The target is a bacterial homing endonuclease LAGLIDADG domain-containing protein.

Target sequence: MSDNSSRADNQQVSRNVYDDYFSGFVDGEGCFYVGFGKRSDLPLGWQIITEFHVSQNPGSKSVLEMLQKRLGCGYLKPNHAASRSDKTWILIVKERKDLISKVIPFFDHYPLQTTKHTDYRIFKKVIEMIEKKRHLKKEGFRDIVNLVFSNKRETNKRYTKKMLLHF

Starting minibinder sequence: GIFEDFEELKEAIKKGDKEKMFEALKKIAEKMGYDPEEVAEILENMSVSLRAIYFFVKYLITKFLSDENKEELIDELSEVVKKIAKESS

All structures and binding outcomes here are model predictions, and experiments may show something different.

The first mutant changes the binder from M to Q at position 32, F to R at position 55 and F to W at position 56, and in the predictions it looks like a large step backward. In the starting design, binder M32 makes a backbone hydrogen bond to target R15, while binder F55 and F56, in helix 4, lie against target G28 and E29 and target Y21, respectively. The mutant has no reliable bound structure, so the loss cannot be traced to any one replacement. The starting design remains the running best.

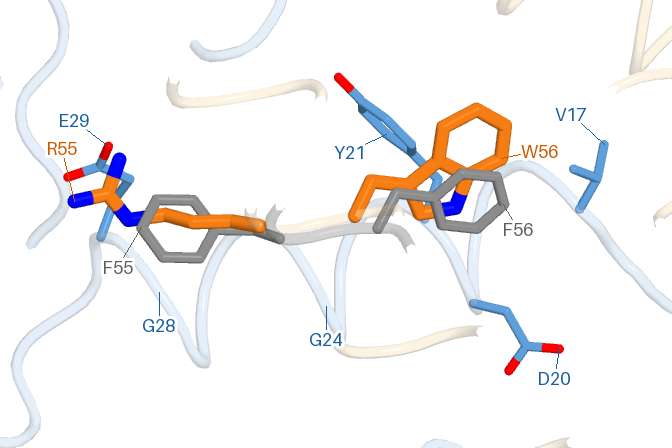
F to R at position 55 and F to W at position 56, laid onto the earlier pose, with old side chains gray, new ones orange and target residues, including Y21, G28 and E29, blue. Here and below, any dashes link polar atoms that lie close in one sampled model; some don't hold up in repeat predictions, and the text doesn't count them.

For S to T at position 49 with F to P at position 55, predicted binding is sharply down. Binder S49 is a loop residue without a consistent target contact. Proline at 55 removes the ring that covers target G28 and E29 and, lacking a backbone NH, may disrupt helix 4. This is only an inference, as the model cannot place the mutant with confidence.

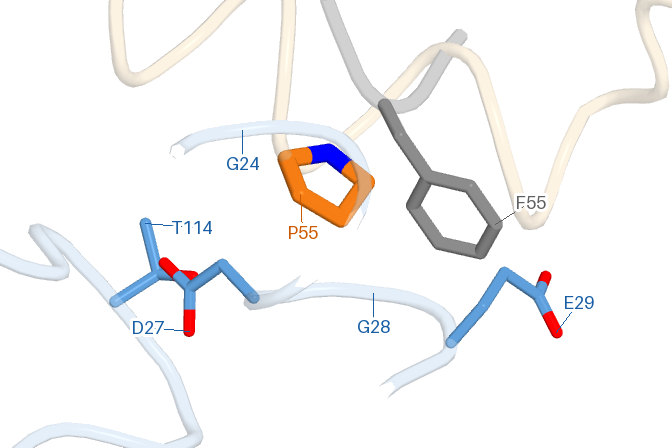
F to P at position 55, with target G28 and E29.

Introducing E to P at position 38 and R to Y at position 51 should make binding much weaker. Binder E38 rests on target V17, and binder R51 forms a salt bridge with target E29. Tyrosine cannot supply that positive charge, and proline may strain helix 3. Either could matter, but no dependable pose emerges to separate them.

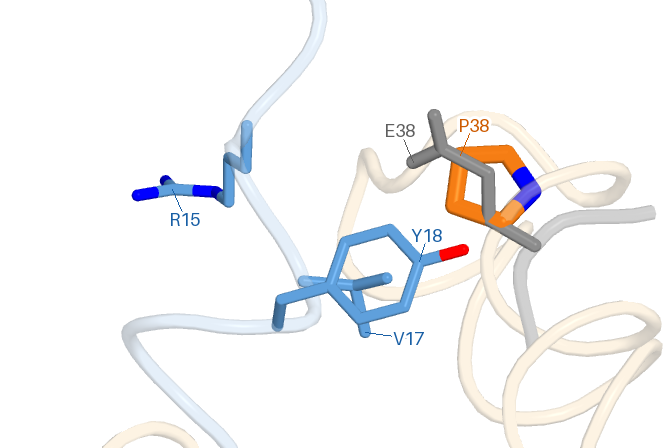
E to P at position 38, with target R15, V17 and Y18.

The mutant with A to L at position 52 and F to H at position 55 is a predicted improvement on the running best. Binder A52 only grazes target Y21, whereas the longer leucine reaches the hydrophobic target residues F25 and V63. Binder H55 keeps a ring against target G28 and E29 and adds a hydrogen bond to E29, which phenylalanine's side chain cannot make. Both replacements plausibly contribute, and both are carried forward.

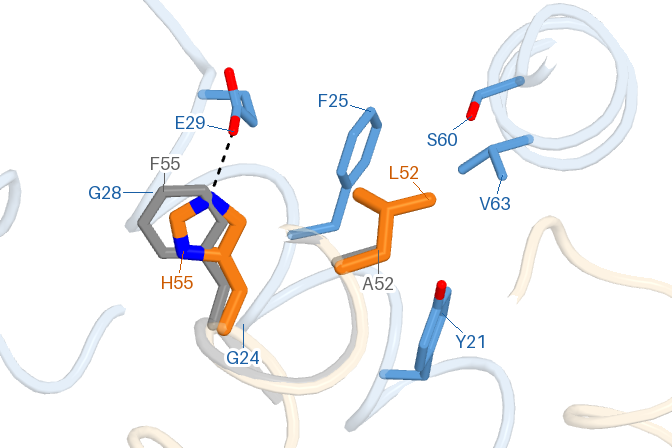
A to L at position 52 and F to H at position 55, with target F25, G28, E29 and V63.

With I to F at position 42 and H to P at position 55, the mutant is predicted to bind far more weakly than the running best. Binder F42 touches the same target residues as isoleucine: V17, Y18 and Y21. Binder P55 gives up target G28 and E29 for Y21 and F25. The binder shifts, gaining hydrogen bonds to target Y21 and R15 but losing the one from its E41 to target Y18. Proline within helix 4 is the likelier cause, though it is not tested alone.

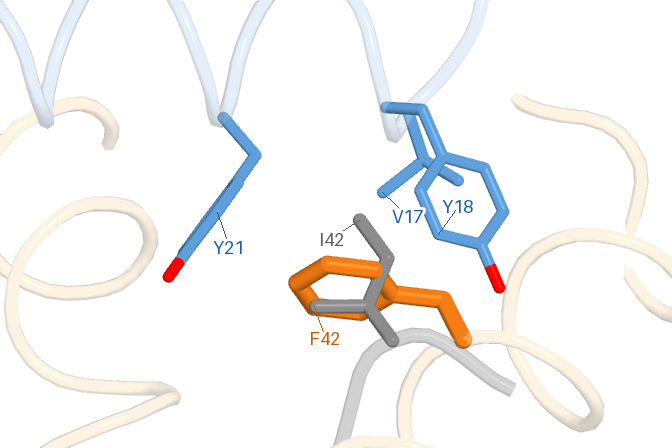
I to F at position 42, with target V17, Y18 and Y21.

Combining L to W at position 52 with F to L at position 64 looks like a major setback in the model. Binder W52 leaves target F25 and V63, settling against Y21 and G24 with a hydrogen bond to the Y21 backbone. Binder L64 fails to keep the phenylalanine's contact with target R15. The pose moves, and binder H55 loses its hydrogen bond to target E29. Tryptophan may be too bulky for the space that leucine fills.

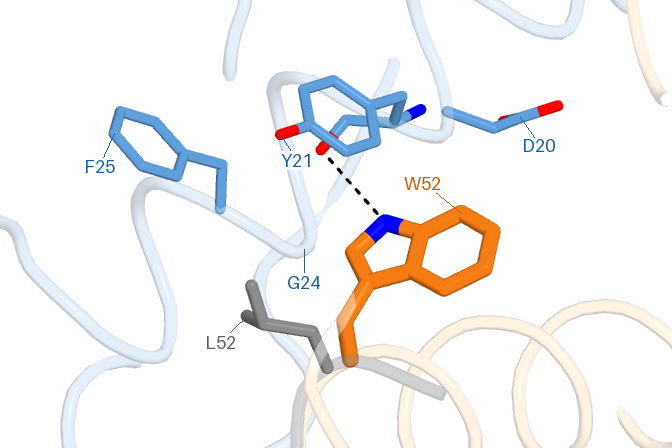
L to W at position 52, with the old binder laid onto the new pose and target Y21, G24 and F25 shown.

For Y to Q at position 34 with F to M at position 56, computed binding falls steeply. Binder Y34, in a loop, lies across target R15, V17 and D20 and hydrogen-bonds to D20, while binder F56 meets target Y21. Both replacements trade a rigid ring for a flexible chain, which may fit these surfaces less well. The mutant's placement is too uncertain to check this.

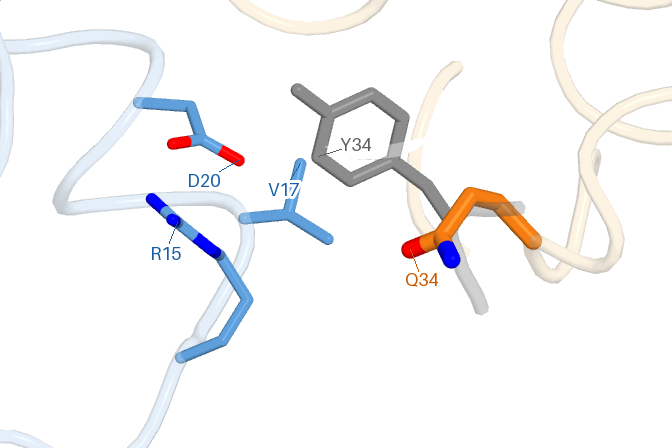
Y to Q at position 34, with target R15, V17 and D20.

Making E to N at position 38, M to A at position 46 and Y to R at position 59 is expected to weaken binding greatly. Binder N38 scarcely reaches target V17. Binder M46 spreads from a loop over target Y18, Y21, F22, V63 and M66, of which alanine retains only Y21 and M66. Binder R59 keeps the tyrosine's packing, forms a salt bridge with target D20, and hydrogen-bonds to target S23 and the backbones of D20 and P111. These polar gains suggest that the cost lies in the lost packing at the other positions.

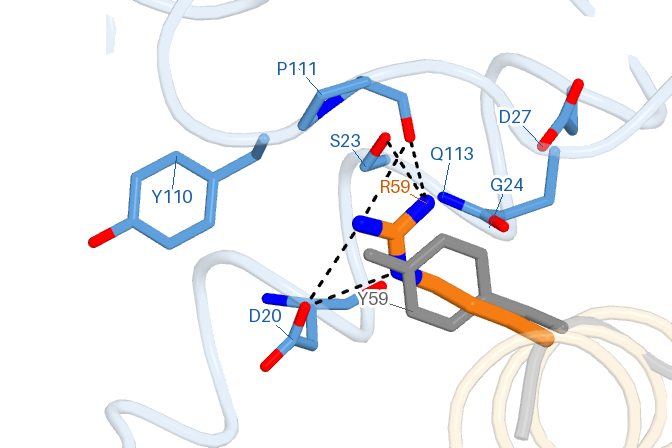
Y to R at position 59, with target D20, S23, G24, P111 and Q113.

The pairing of I to T at position 42 and K to A at position 58 is a large predicted regression from the running best. Binder T42 still meets target V17, Y18 and Y21, and binder A58 loses only the lysine's marginal contact with target T114 and T115. The contacts do not account for so large a drop, although a smaller, more polar residue at 42 may suit this hydrophobic patch poorly.

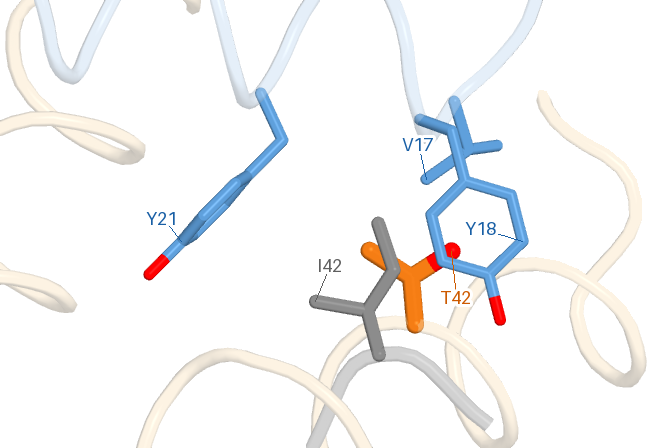
I to T at position 42, with target V17, Y18 and Y21.

Given R to H at position 51 and F to W at position 56, the mutant binds much less tightly than the running best in the model. Binder H51 hydrogen-bonds to target E29 but loses the arginine's salt bridge. Binder W56 touches target V17 as well as Y21, while binder T62 comes away from target T114. The lost charge pair and the bulkier ring are both possible causes.

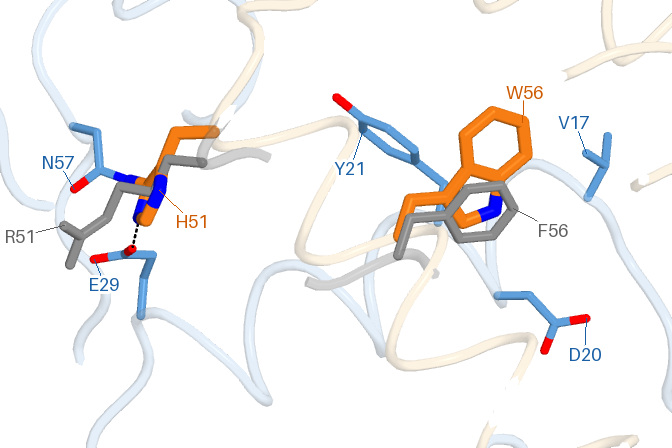
R to H at position 51 and F to W at position 56, with target V17, Y21 and E29.

The mutant carrying Y to F at position 34 and F to I at position 56 looks far worse in the predictions. Binder F34 lacks the hydroxyl that bonds to target D20, and binder I56 removes the ring that meets target Y21. No trustworthy complex is obtained. Positions 34 and 56 both appear sensitive, but their effects remain entangled.

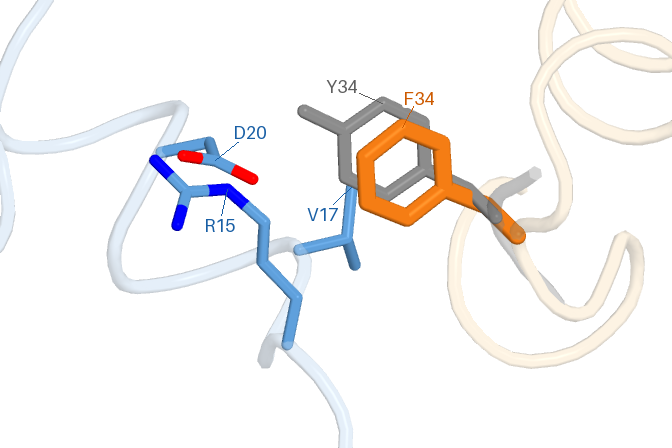
Y to F at position 34, with target R15, V17 and D20.

For E to D at position 41, I to F at position 42 and Y to R at position 59, predicted binding is up. Binder D41 keeps the glutamate's hydrogen bond to target Y18, and both D41 and F42 add backbone hydrogen bonds to that residue. F42 still covers target V17, Y18 and Y21, and binder Y34 and E38 now reach target N16. Binder R59 again forms its salt bridge with target D20 and hydrogen bonds to target S23 and the D20 and P111 backbones, a good match between a cationic donor and an oxygen-rich site. F42 and R59 each appeared earlier in a poor mutant, so their effects probably depend on the accompanying replacements. All three are carried forward.

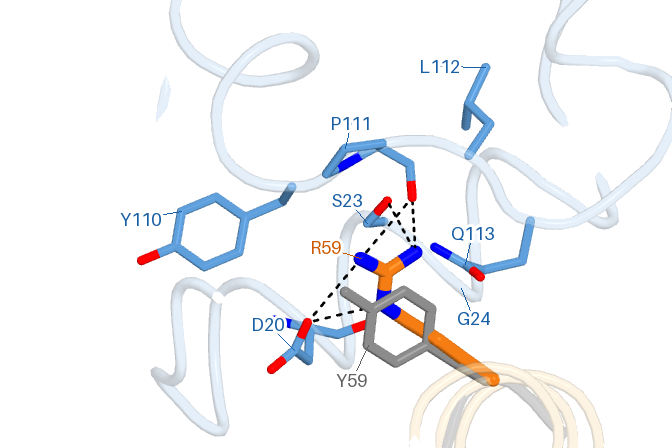
Y to R at position 59, with the old binder laid onto the new pose and target D20, S23, P111 and Q113 shown.

Adding N to H at position 45 and S to P at position 47 should make binding tighter. Binder H45, like the asparagine, has little contact with the target. Binder S47 only skims the surface, whereas proline sits against target S62, V63 and M66. Binder H55 also gains target F25, while binder F42 loses its backbone hydrogen bond to target Y18. Because position 47 is in a loop, proline may add nonpolar contact and rigidity without breaking a helix. The two replacements, not tested separately, enter the running best together.

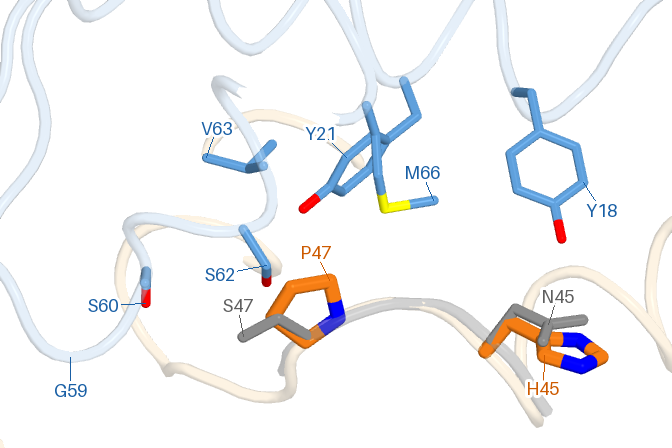
N to H at position 45 and S to P at position 47, with target Y18, S62, V63 and M66.

The mutant with F to I at position 42 and M to F at position 46 is predicted to fall well behind the running best. Binder I42 keeps the same target neighbors. Binder M46 by now touches only target Y21, and phenylalanine extends this to Y18, F22 and M66. Binder E38, however, loses its hydrogen bonds to target N16 and the V17 backbone. Broader contact is no guarantee of a better fit, and the new ring may displace the adjacent helix 3.

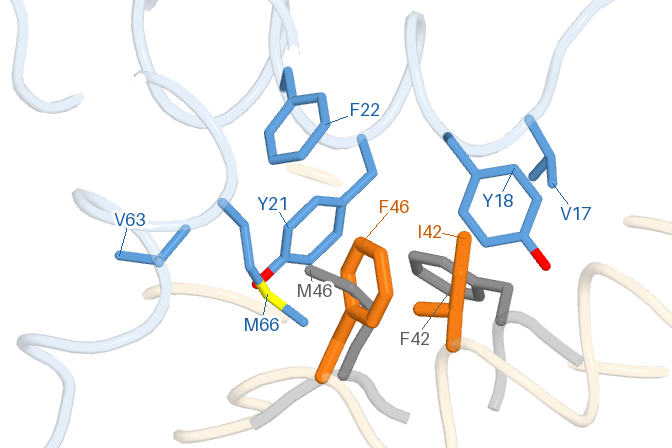
F to I at position 42 and M to F at position 46, with target V17, Y18, Y21, F22 and M66.

With E to N at position 38 and K to R at position 58, the mutant and the running best are predicted to bind about equally. Binder N38 keeps the hydrogen bond to the target V17 backbone but loses target N16. Binder R58 lies against target T114, which lysine hardly reaches, and bonds to the target G24 backbone. The changes may offset each other, or neither may matter much. The running best is unchanged.

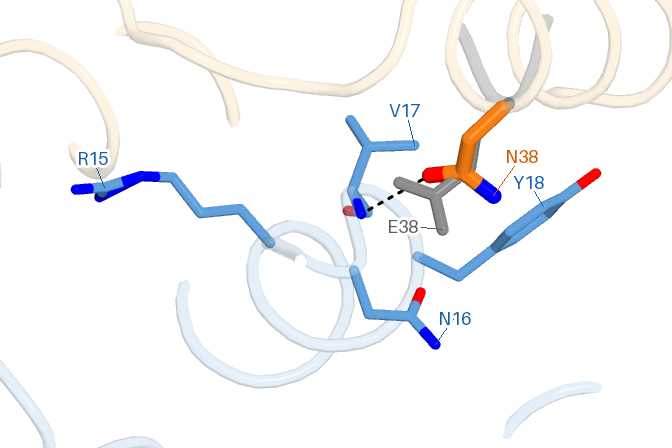
E to N at position 38, with target N16 and V17.

Together, F to I at position 42 and H to M at position 55 look like a substantial step backward in the model. Binder M55 touches target D27 in place of F25, G28 and E29, losing the histidine's hydrogen bond to E29. Binder I42 keeps its target neighbors, but binder E38 again loses its hydrogen bonds to target N16 and V17. That loss recurs in both mutants that restore isoleucine, suggesting that F42 helps position helix 3. Either replacement could contribute to the drop.

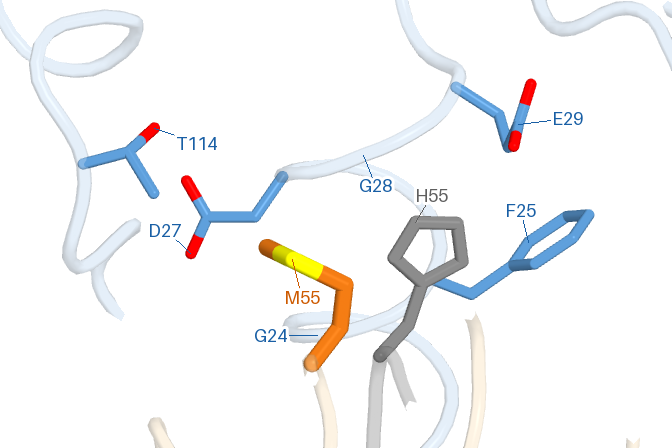
H to M at position 55, with target F25, D27, G28 and E29.

The best design overall is the mutant that introduced H45 and P47, which also carries D41, F42, L52, H55 and R59. It is predicted to bind far better than the starting design, with a confidently modelled interface.

Final sequence: GIFEDFEELKEAIKKGDKEKMFEALKKIAEKMGYDPEEVADFLEHMPVSLRLIYHFVKRLITKFLSDENKEELIDELSEVVKKIAKESS

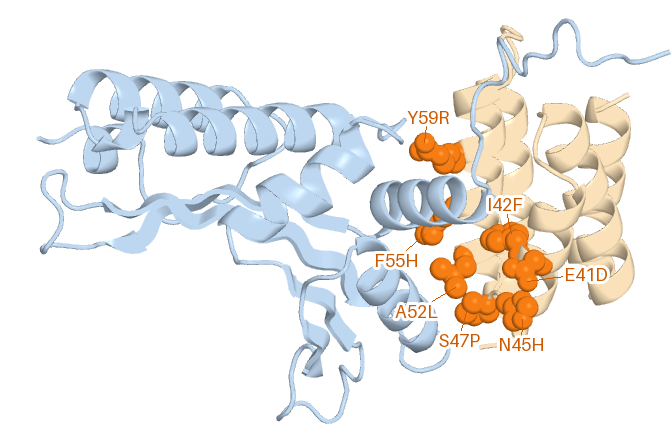
The final complex, with the target pale blue, the binder pale orange and side chains that differ from the start as orange spheres.

The predictions favor a binder that covers the target's hydrophobic residues and pairs with the acidic ones beside them, although every replacement was assessed in combination. Target V17, Y18 and Y21 are best met by phenylalanines at binder positions 42 and 56, with methionine at 46 and a hydrogen-bonding aspartate at 41. Target F25, V63 and M66 suit moderately sized nonpolar residues: leucine at binder position 52 and a loop proline at 47. Target D20 takes a hydrogen bond from binder Y34 and salt bridges from binder R59 and K63. Target E29 favors arginine at binder position 51 and a hydrogen-bonding ring, histidine, at 55. Binder F64 covers target R15, while positions 38 and 58 appear to tolerate similar polar residues.

The predictions disfavor mutants with proline at helical binder positions 38 or 55, tryptophan at 52 or 56, a smaller residue at 42, alanine or phenylalanine at 46, no positive charge at 51, or loss of the tyrosine at 34 or the rings at 55 and 56.